# Side-chain replacements in a minibinder against an ERCC4 domain-containing protein

The target was an ERCC4 domain-containing protein.

Target sequence: MGKQIIIYADNRENNKVTDILKHRCDLRQKQLTVADYLLSKKVAVERKTCEDFLSSMVDGRLFKQLGELKENFRMPVLIIEGNGLLDTDRKIHPNAIRGAIASVATDYCLPIIWTKTPLETAEMLISIATREQITKNKSIALRGKKKAKSMNHRQEFLVAGLPQISTQTARKLLKHFSSPEKIFAATKEELMEVEGVGPKNAKRIRLVLAKKYEKSVLED

Starting binder: SERLRDLYKFAQYLYVKALAFEVSGENAEEAAEFAEALERFLERVKSGRASEEELVREFREILRRFLS

The two are predicted to dock like this:
Amino acid sequence: MGKQIIIYADNRENNKVTDILKHRCDLRQKQLTVADYLLSKKVAVERKTCEDFLSSMVDGRLFKQLGELKENFRMPVLIIEGNGLLDTDRKIHPNAIRGAIASVATDYCLPIIWTKTPLETAEMLISIATREQITKNKSIALRGKKKAKSMNHRQEFLVAGLPQISTQTARKLLKHFSSPEKIFAATKEELMEVEGVGPKNAKRIRLVLAKKYEKSVLED
Amino acid sequence: SERLRDLYKFAQYLYVKALAFEVSGENAEEAAEFAEALERFLERVKSGRASEEELVREFREILRRFLS
Repeated sequence: MGKQIIIYADNRENNKVTDILKHRCDLRQKQLTVADYLLSKKVAVERKTCEDFLSSMVDGRLFKQLGELKENFRMPVLIIEGNGLLDTDRKIHPNAIRGAIASVATDYCLPIIWTKTPLETAEMLISIATREQITKNKSIALRGKKKAKSMNHRQEFLVAGLPQISTQTARKLLKHFSSPEKIFAATKEELMEVEGVGPKNAKRIRLVLAKKYEKSVLED
Repeated sequence: SERLRDLYKFAQYLYVKALAFEVSGENAEEAAEFAEALERFLERVKSGRASEEELVREFREILRRFLS
């Protein structure tokens, strides 16, 4: 049961939620540049107490963090934990708070889950992780198809991680070059043959991955 | 340098994604090995002891093993 579920939490999440999770799953603490909790390849969670939400709203960090989540995960989730978000002692008009919540929902299209206590937050994290890691995996029973998809996914995953390259562009690159190795060996001009790859993107790909190797073969 | 900074950010991105893939169960052992290699790599970059060329070579080897 707890052994089957793994949750990665950011090192700075050292609180009542992580204390509870330690007893209910395989909790692992790591330095995460994005998200507070990782629950699957597509689901990551940012946890904010009511005070954290207000503080990050006021100092501008809220929407920066949500934008980063959207760039990294298909299904990011915001958990707002606690009571009295609209009844704060801060001098913030309730309509400003409602506006921020509305922006999360409509501009960022990001699900909000409300919890009252750290225990409820931990239970929600476990529930989501169970659905993502146990329940949903049961519907994929084609071993050969799963293996082939995993290999293509690894190639797309790697190429999509290149600076300023979208998943769509990564797929086009893989179709054109057939493998990540050929993409990394390609010249700037060859990379630019692919739709979505301009001079800046091509230069960055060359700069990061293959500059020394390219120079020894093609000249500087 | 700009190259090292871009490489560092790319490695950080891959690290978080590798951890997310590990918990999904699909190829978890391979994802875990990839994440561990990236973690060690990130620590070497932070230490400042390795040259940019050494770090690029190490990073490319990590990627090659993940794809093999």

All structures and binding outcomes were predicted by computation, not measured.

Design 1. L67V shortened a leucine resting against target Q155, L158 and P180. With this replacement, predicted affinity stayed put, and the starting binder remained the running best. Valine lost Q155 but kept both nonpolar partners, which probably mattered more.

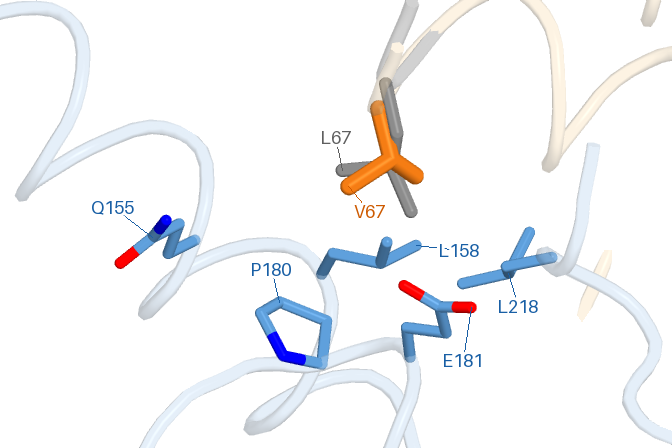
L67V near target Q155, L158 and P180, with the old side chain gray, the new one orange and target residues blue. Here and below, any dashes link polar atoms that lie close in one sampled model; only those that persist from model to model count as bonds in the text.

Design 2. A31F enlarged a second-helix alanine that had no consistent target contact. Assuming this replacement, the complex was predicted to be more stable, and it became the running best. The new ring met target F157, probably burying more nonpolar surface and outweighing a lost salt bridge between binder E30 and target R154.

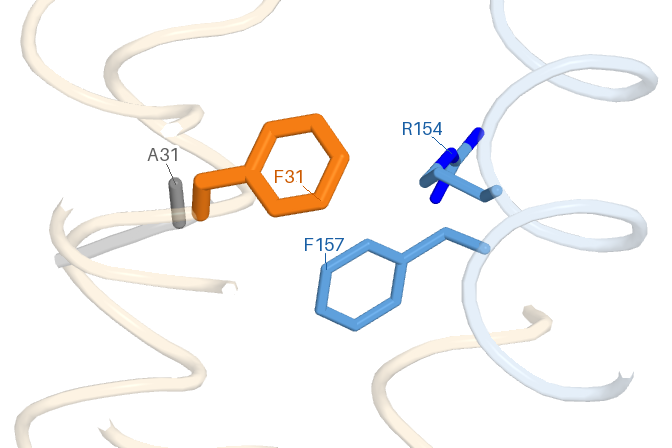
A31F beside target R154 and F157.

Design 3. K17R replaced a lysine that touched target F157 and hydrogen-bonded to the backbone of target N72. With arginine included, the binder was expected to track the running best closely, and the change was not kept. Its hydrogen bond moved to the F157 backbone, apparently an even trade.

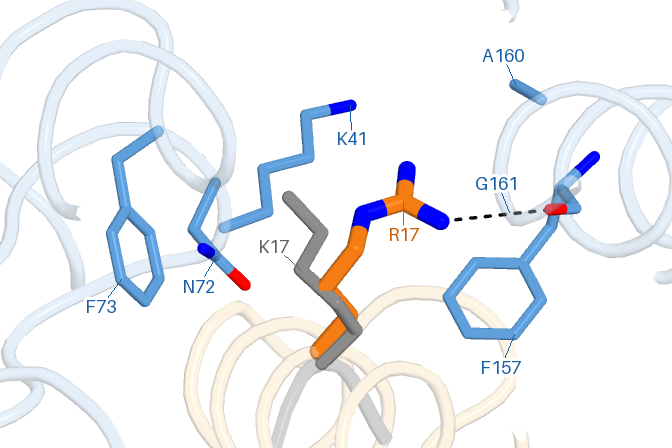
K17R among target N72, F157 and A160.

Design 4. E2K, Q12E, Y15V and E39V came together. Binder E2 had touched target L207, Q12 had touched T33, Y15 had grazed K30 and Q31, and E39 had paired with K30. Once these were introduced, the modelled interaction weakened sharply, and they were dropped. Only position 12 kept its contact; the lost salt bridge was one plausible cost among several.

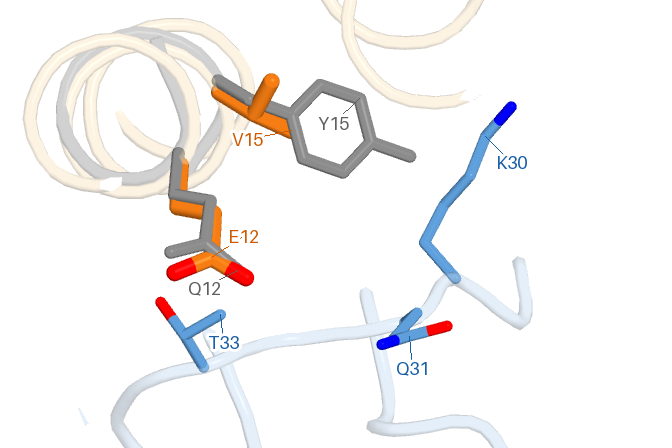
Q12E and Y15V near target K30, Q31 and T33.

Design 5. Y13F, F21H, E22D and E26I altered residues touching, respectively, target N72 and G161, K41 and F157, Y8 and R28, and K41. Their predicted effect on binding was strongly negative, and none was kept. Binder H21 gained a hydrogen bond to target H153, but D22 no longer lay against target Y8 and I26 could not pair with target K41, losses that may have dominated.

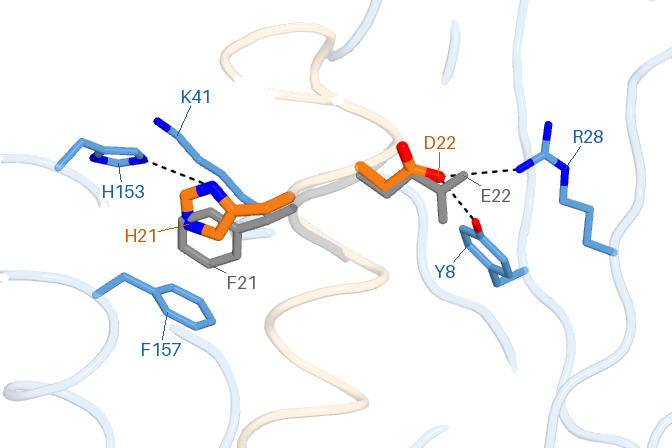
F21H and E22D with target Y8, R28, K41, H153 and F157.

Design 6. R3Q, Y13R and F21Y changed the first helix, where R3 had brushed target L207 and A210, Y13 had touched N72 and G161, and F21 had touched K41 and F157. Here predicted binding improved, giving a new running best. Binder R13 formed a salt bridge with target E71, and Y21 additionally reached target H153. Either could have helped, while Q3 stayed peripheral.

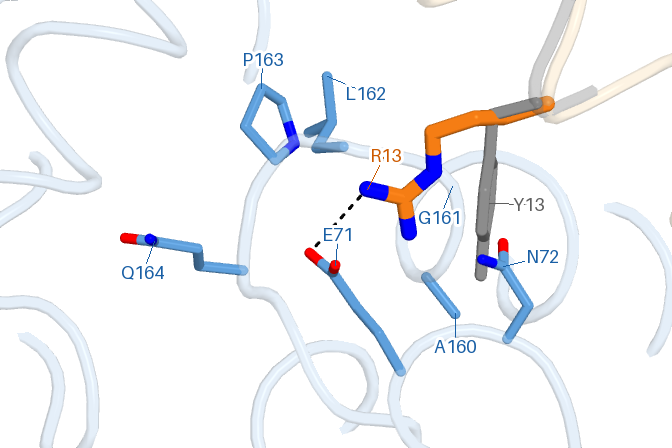
Y13R near target E71, N72 and G161.

Design 7. L19F, V23M and F31N replaced residues lying against, respectively, target Y8 and K30; I6, Y8, L39 and S40; and F157. In this event, predicted affinity decreased greatly, and the set was discarded. Binder N31 let go of target F157, and binder A20 lost its backbone hydrogen bond with target K41. The larger side chains at 19 and 23 may have displaced the helix.

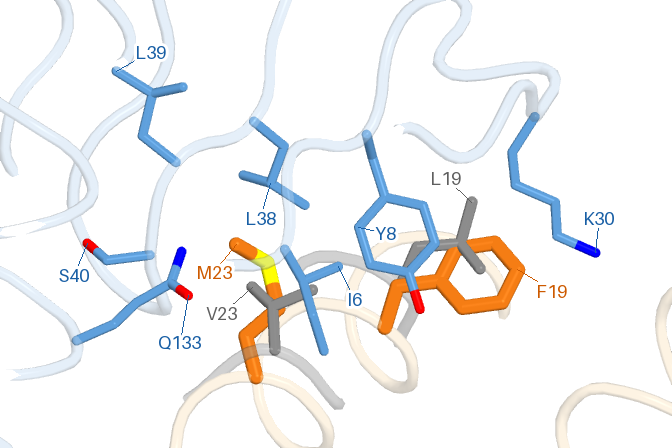
V23M and L19F against target I6, Y8, K30 and L39.

Design 8. L7I, F10D, L19I and E22D came next. Binder L7 had grazed target V208, F10 had covered G161, L162 and V208, L19 had touched Y8 and K30, and E22 had bonded to Y8 and R28. Given these replacements, the complex was predicted to be far less stable, and they were rejected. The binder could not be placed reliably, so contacts offered no explanation, although burying aspartate on a nonpolar patch is generally costly.

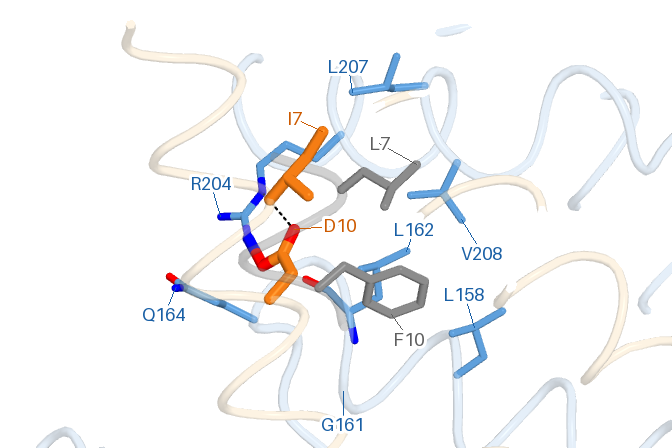
F10D and L7I near target G161, L162 and V208.

Design 9. L19Y, V23F, N27Y and F31W enlarged two residues beside target Y8, one hydrogen-bonded to target S150 and one against target F157. With these included, the binder was expected to underperform the running best by far, and they were dropped. Binder F23 touched more residues, yet the S150 bond vanished, as did the backbone bond from binder A20 to target K41. This again suggested crowding.

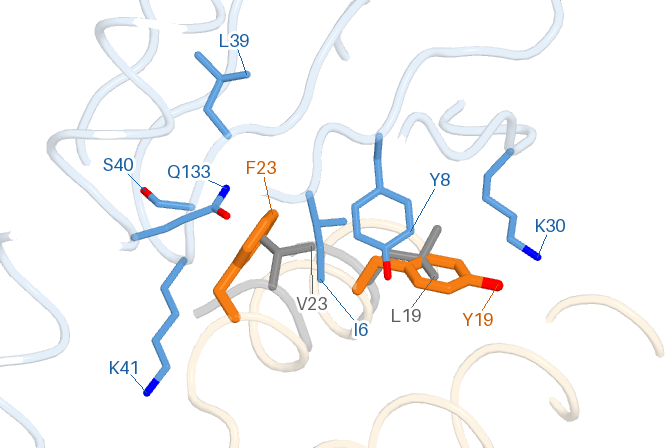
V23F and L19Y with target I6, Y8, K30 and K41.

Design 10. F10H, R13D and E39Q replaced the ring on target G161, L162 and V208 and the partners of target E71 and K30. Once they were introduced, the modelled interaction weakened, and the running best stood. All three new residues made only glancing contact, so lost nonpolar burial and two broken salt bridges probably shared the cost.

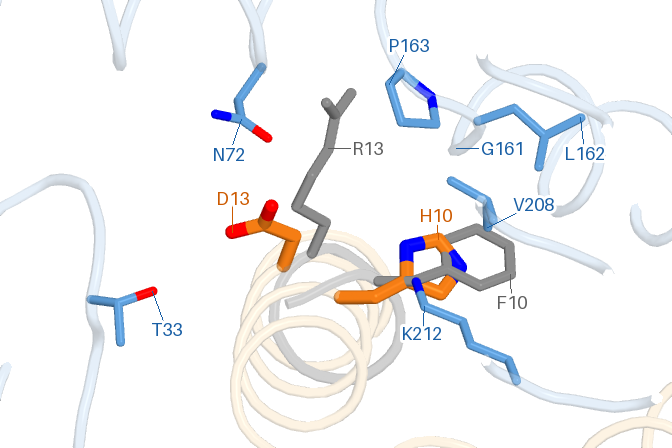
F10H and R13D near target T33, G161, L162 and V208.

Design 11. E2Q, L14V, F34Y and L63Y changed residues touching, respectively, target L207, F157 and L158, F157, and L158. Their computed effect on binding was negative, and they were not kept. Binder Q2 and Y34 lost contact, and V14 no longer reached target L158, probably thinning the nonpolar core of the interface.

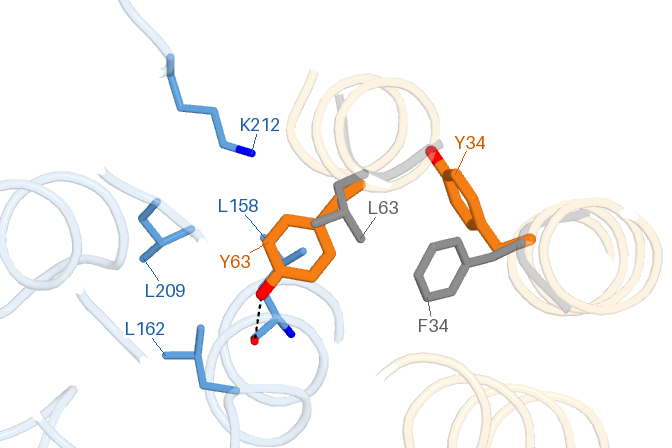
L63Y and F34Y with target L158, L162 and L209, the old binder laid onto the new pose.

Design 12. F10M, K17R, N27E and R60F were combined. Binder F10 had covered target G161, L162 and V208, K17 had engaged N72 and F157, N27 had bonded to S150, and R60 had skimmed L209 and K211. For this set, predicted binding improved, and it became the running best. Binder E27 added bonds to target H153 and R154, F60 settled against target L209, K212 and Y213, and R17 hydrogen-bonded to target E71, N72 and A160. These gains apparently outweighed the smaller footprint of M10 and the loss of the binder's R13 salt bridge. K17R alone had been neutral, so it probably needed the other changes or contributed little.

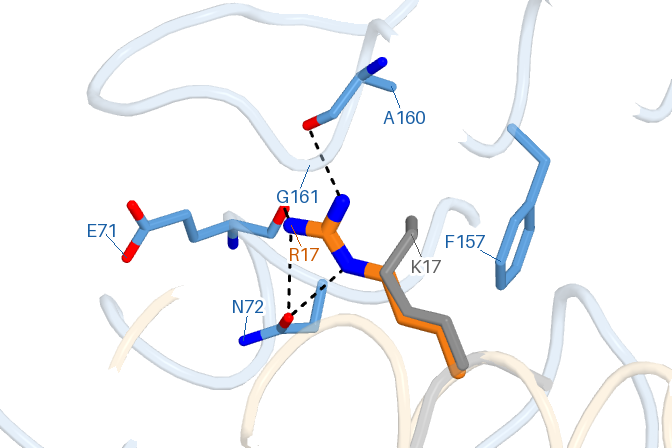
K17R among target E71, N72, F157 and A160.

Design 13. L19F, F60Y and S68R altered residues touching, respectively, target Y8, K30 and L38; L209, K212 and Y213; and, faintly, M151 and R154. In this case, predicted affinity fell steeply, and the set was discarded. Binder F19 exchanged target L38 for L32, while Y60 bonded to the target V208 backbone but left K212 and Y213. Either ring may have fitted poorly.

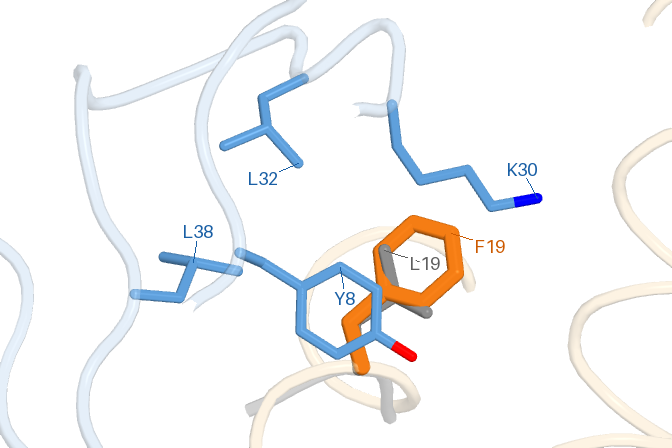
L19F beside target Y8, K30, L32 and L38.

Design 14. E27A, E30W, L63Y and F66H followed. Binder E27 had bonded to target S150, H153 and R154, E30 had grazed R154, L63 had touched L158 and F184, and F66 had engaged R154 and F157. Assuming these replacements, the modelled complex was less stable, and they were dropped. Binder W30 reached target R154, F157 and L158, but this evidently did not offset the near-complete disengagement of A27 and H66.

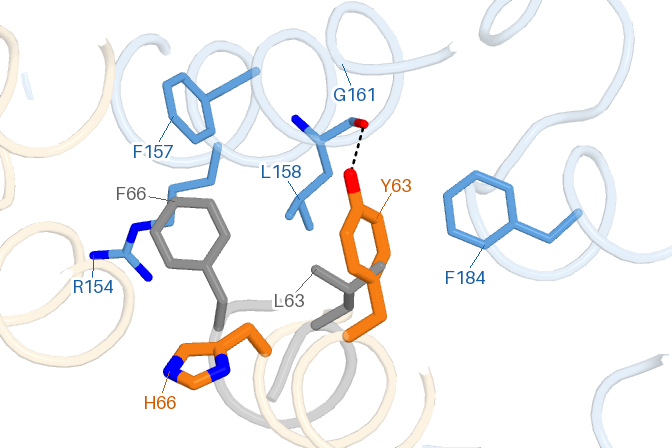
L63Y and F66H with target R154, F157, L158 and F184.

Design 15. D6E, A20V, G25A and L63F each added bulk. Binder D6 had paired with target R204, A20 had shared a backbone hydrogen bond with K41, G25 had brushed N137, and L63 had touched L158 and F184. With these included, the binder was predicted to trail the running best badly, and none was kept. Binder V20 gained side-chain contacts but lost the backbone bond, and R17 lost bonds to target E71 and N72, suggesting a shifted helix.

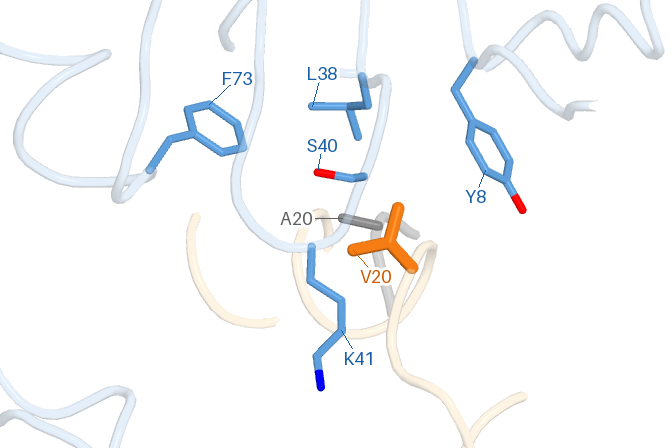
A20V against target Y8, L38, S40 and K41.

Design 16. A20W, E27N and E52D replaced the backbone partner of target K41, the residue bonded to target S150, H153 and R154, and one grazing target K211. Once they were introduced, the predicted interaction weakened, and the running best stood. Binder W20 spread across the target's strands and bonded to the S40 backbone, but the K41 bond and the polar bonds of position 27 disappeared, probably costing more.

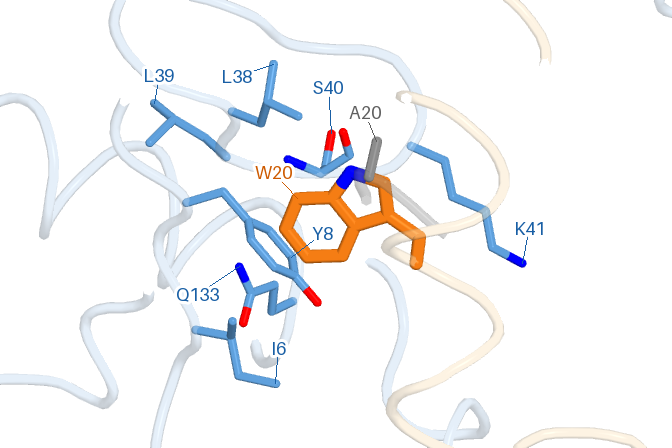
A20W against target I6, Y8, L38, S40 and K41.

The overall best was design 12, predicted to bind far better than the start. It carried R3Q, F10M, Y13R, K17R, F21Y, N27E, A31F and R60F.

Final binder: SEQLRDLYKMAQRLYVRALAYEVSGEEAEEFAEFAEALERFLERVKSGRASEEELVREFFEILRRFLS

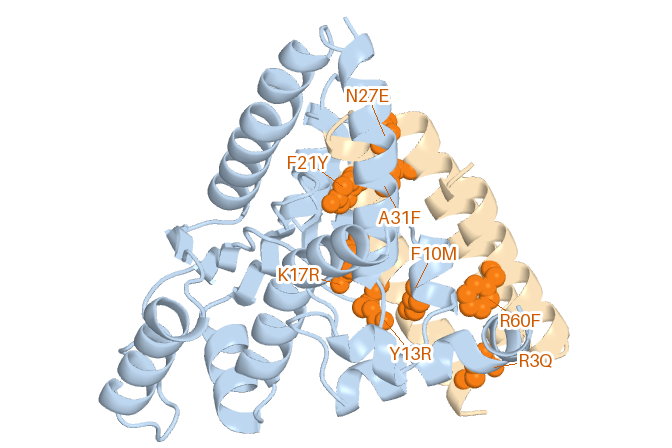
The final complex, with the target pale blue, the binder pale orange and side chains differing from the start as orange spheres.

The predictions favored nonpolar cover for target F157 and L158, supplied by binder L14, Y21, F31, F34, L63, F66 and L67. Only F31 was shown to help in isolation; other preferences were inferred from combined replacements. Methionine or phenylalanine at binder position 10 suited target G161 and L162, and phenylalanine at 60 suited target L209 and Y213.

Around these patches, the models favored acidic binder residues at 22, 26, 27 and 39, facing target R28, K41, R154 and K30, and long basic residues at 13 and 17 near target E71 and G161. Against the target's strands, they favored modest side chains, binder L19, A20 and V23, with the backbone bond to target K41 intact. They disfavored designs that added bulk there, put rings at 63, placed polar groups on the nonpolar patches or removed the acidic partners, even when new contacts appeared.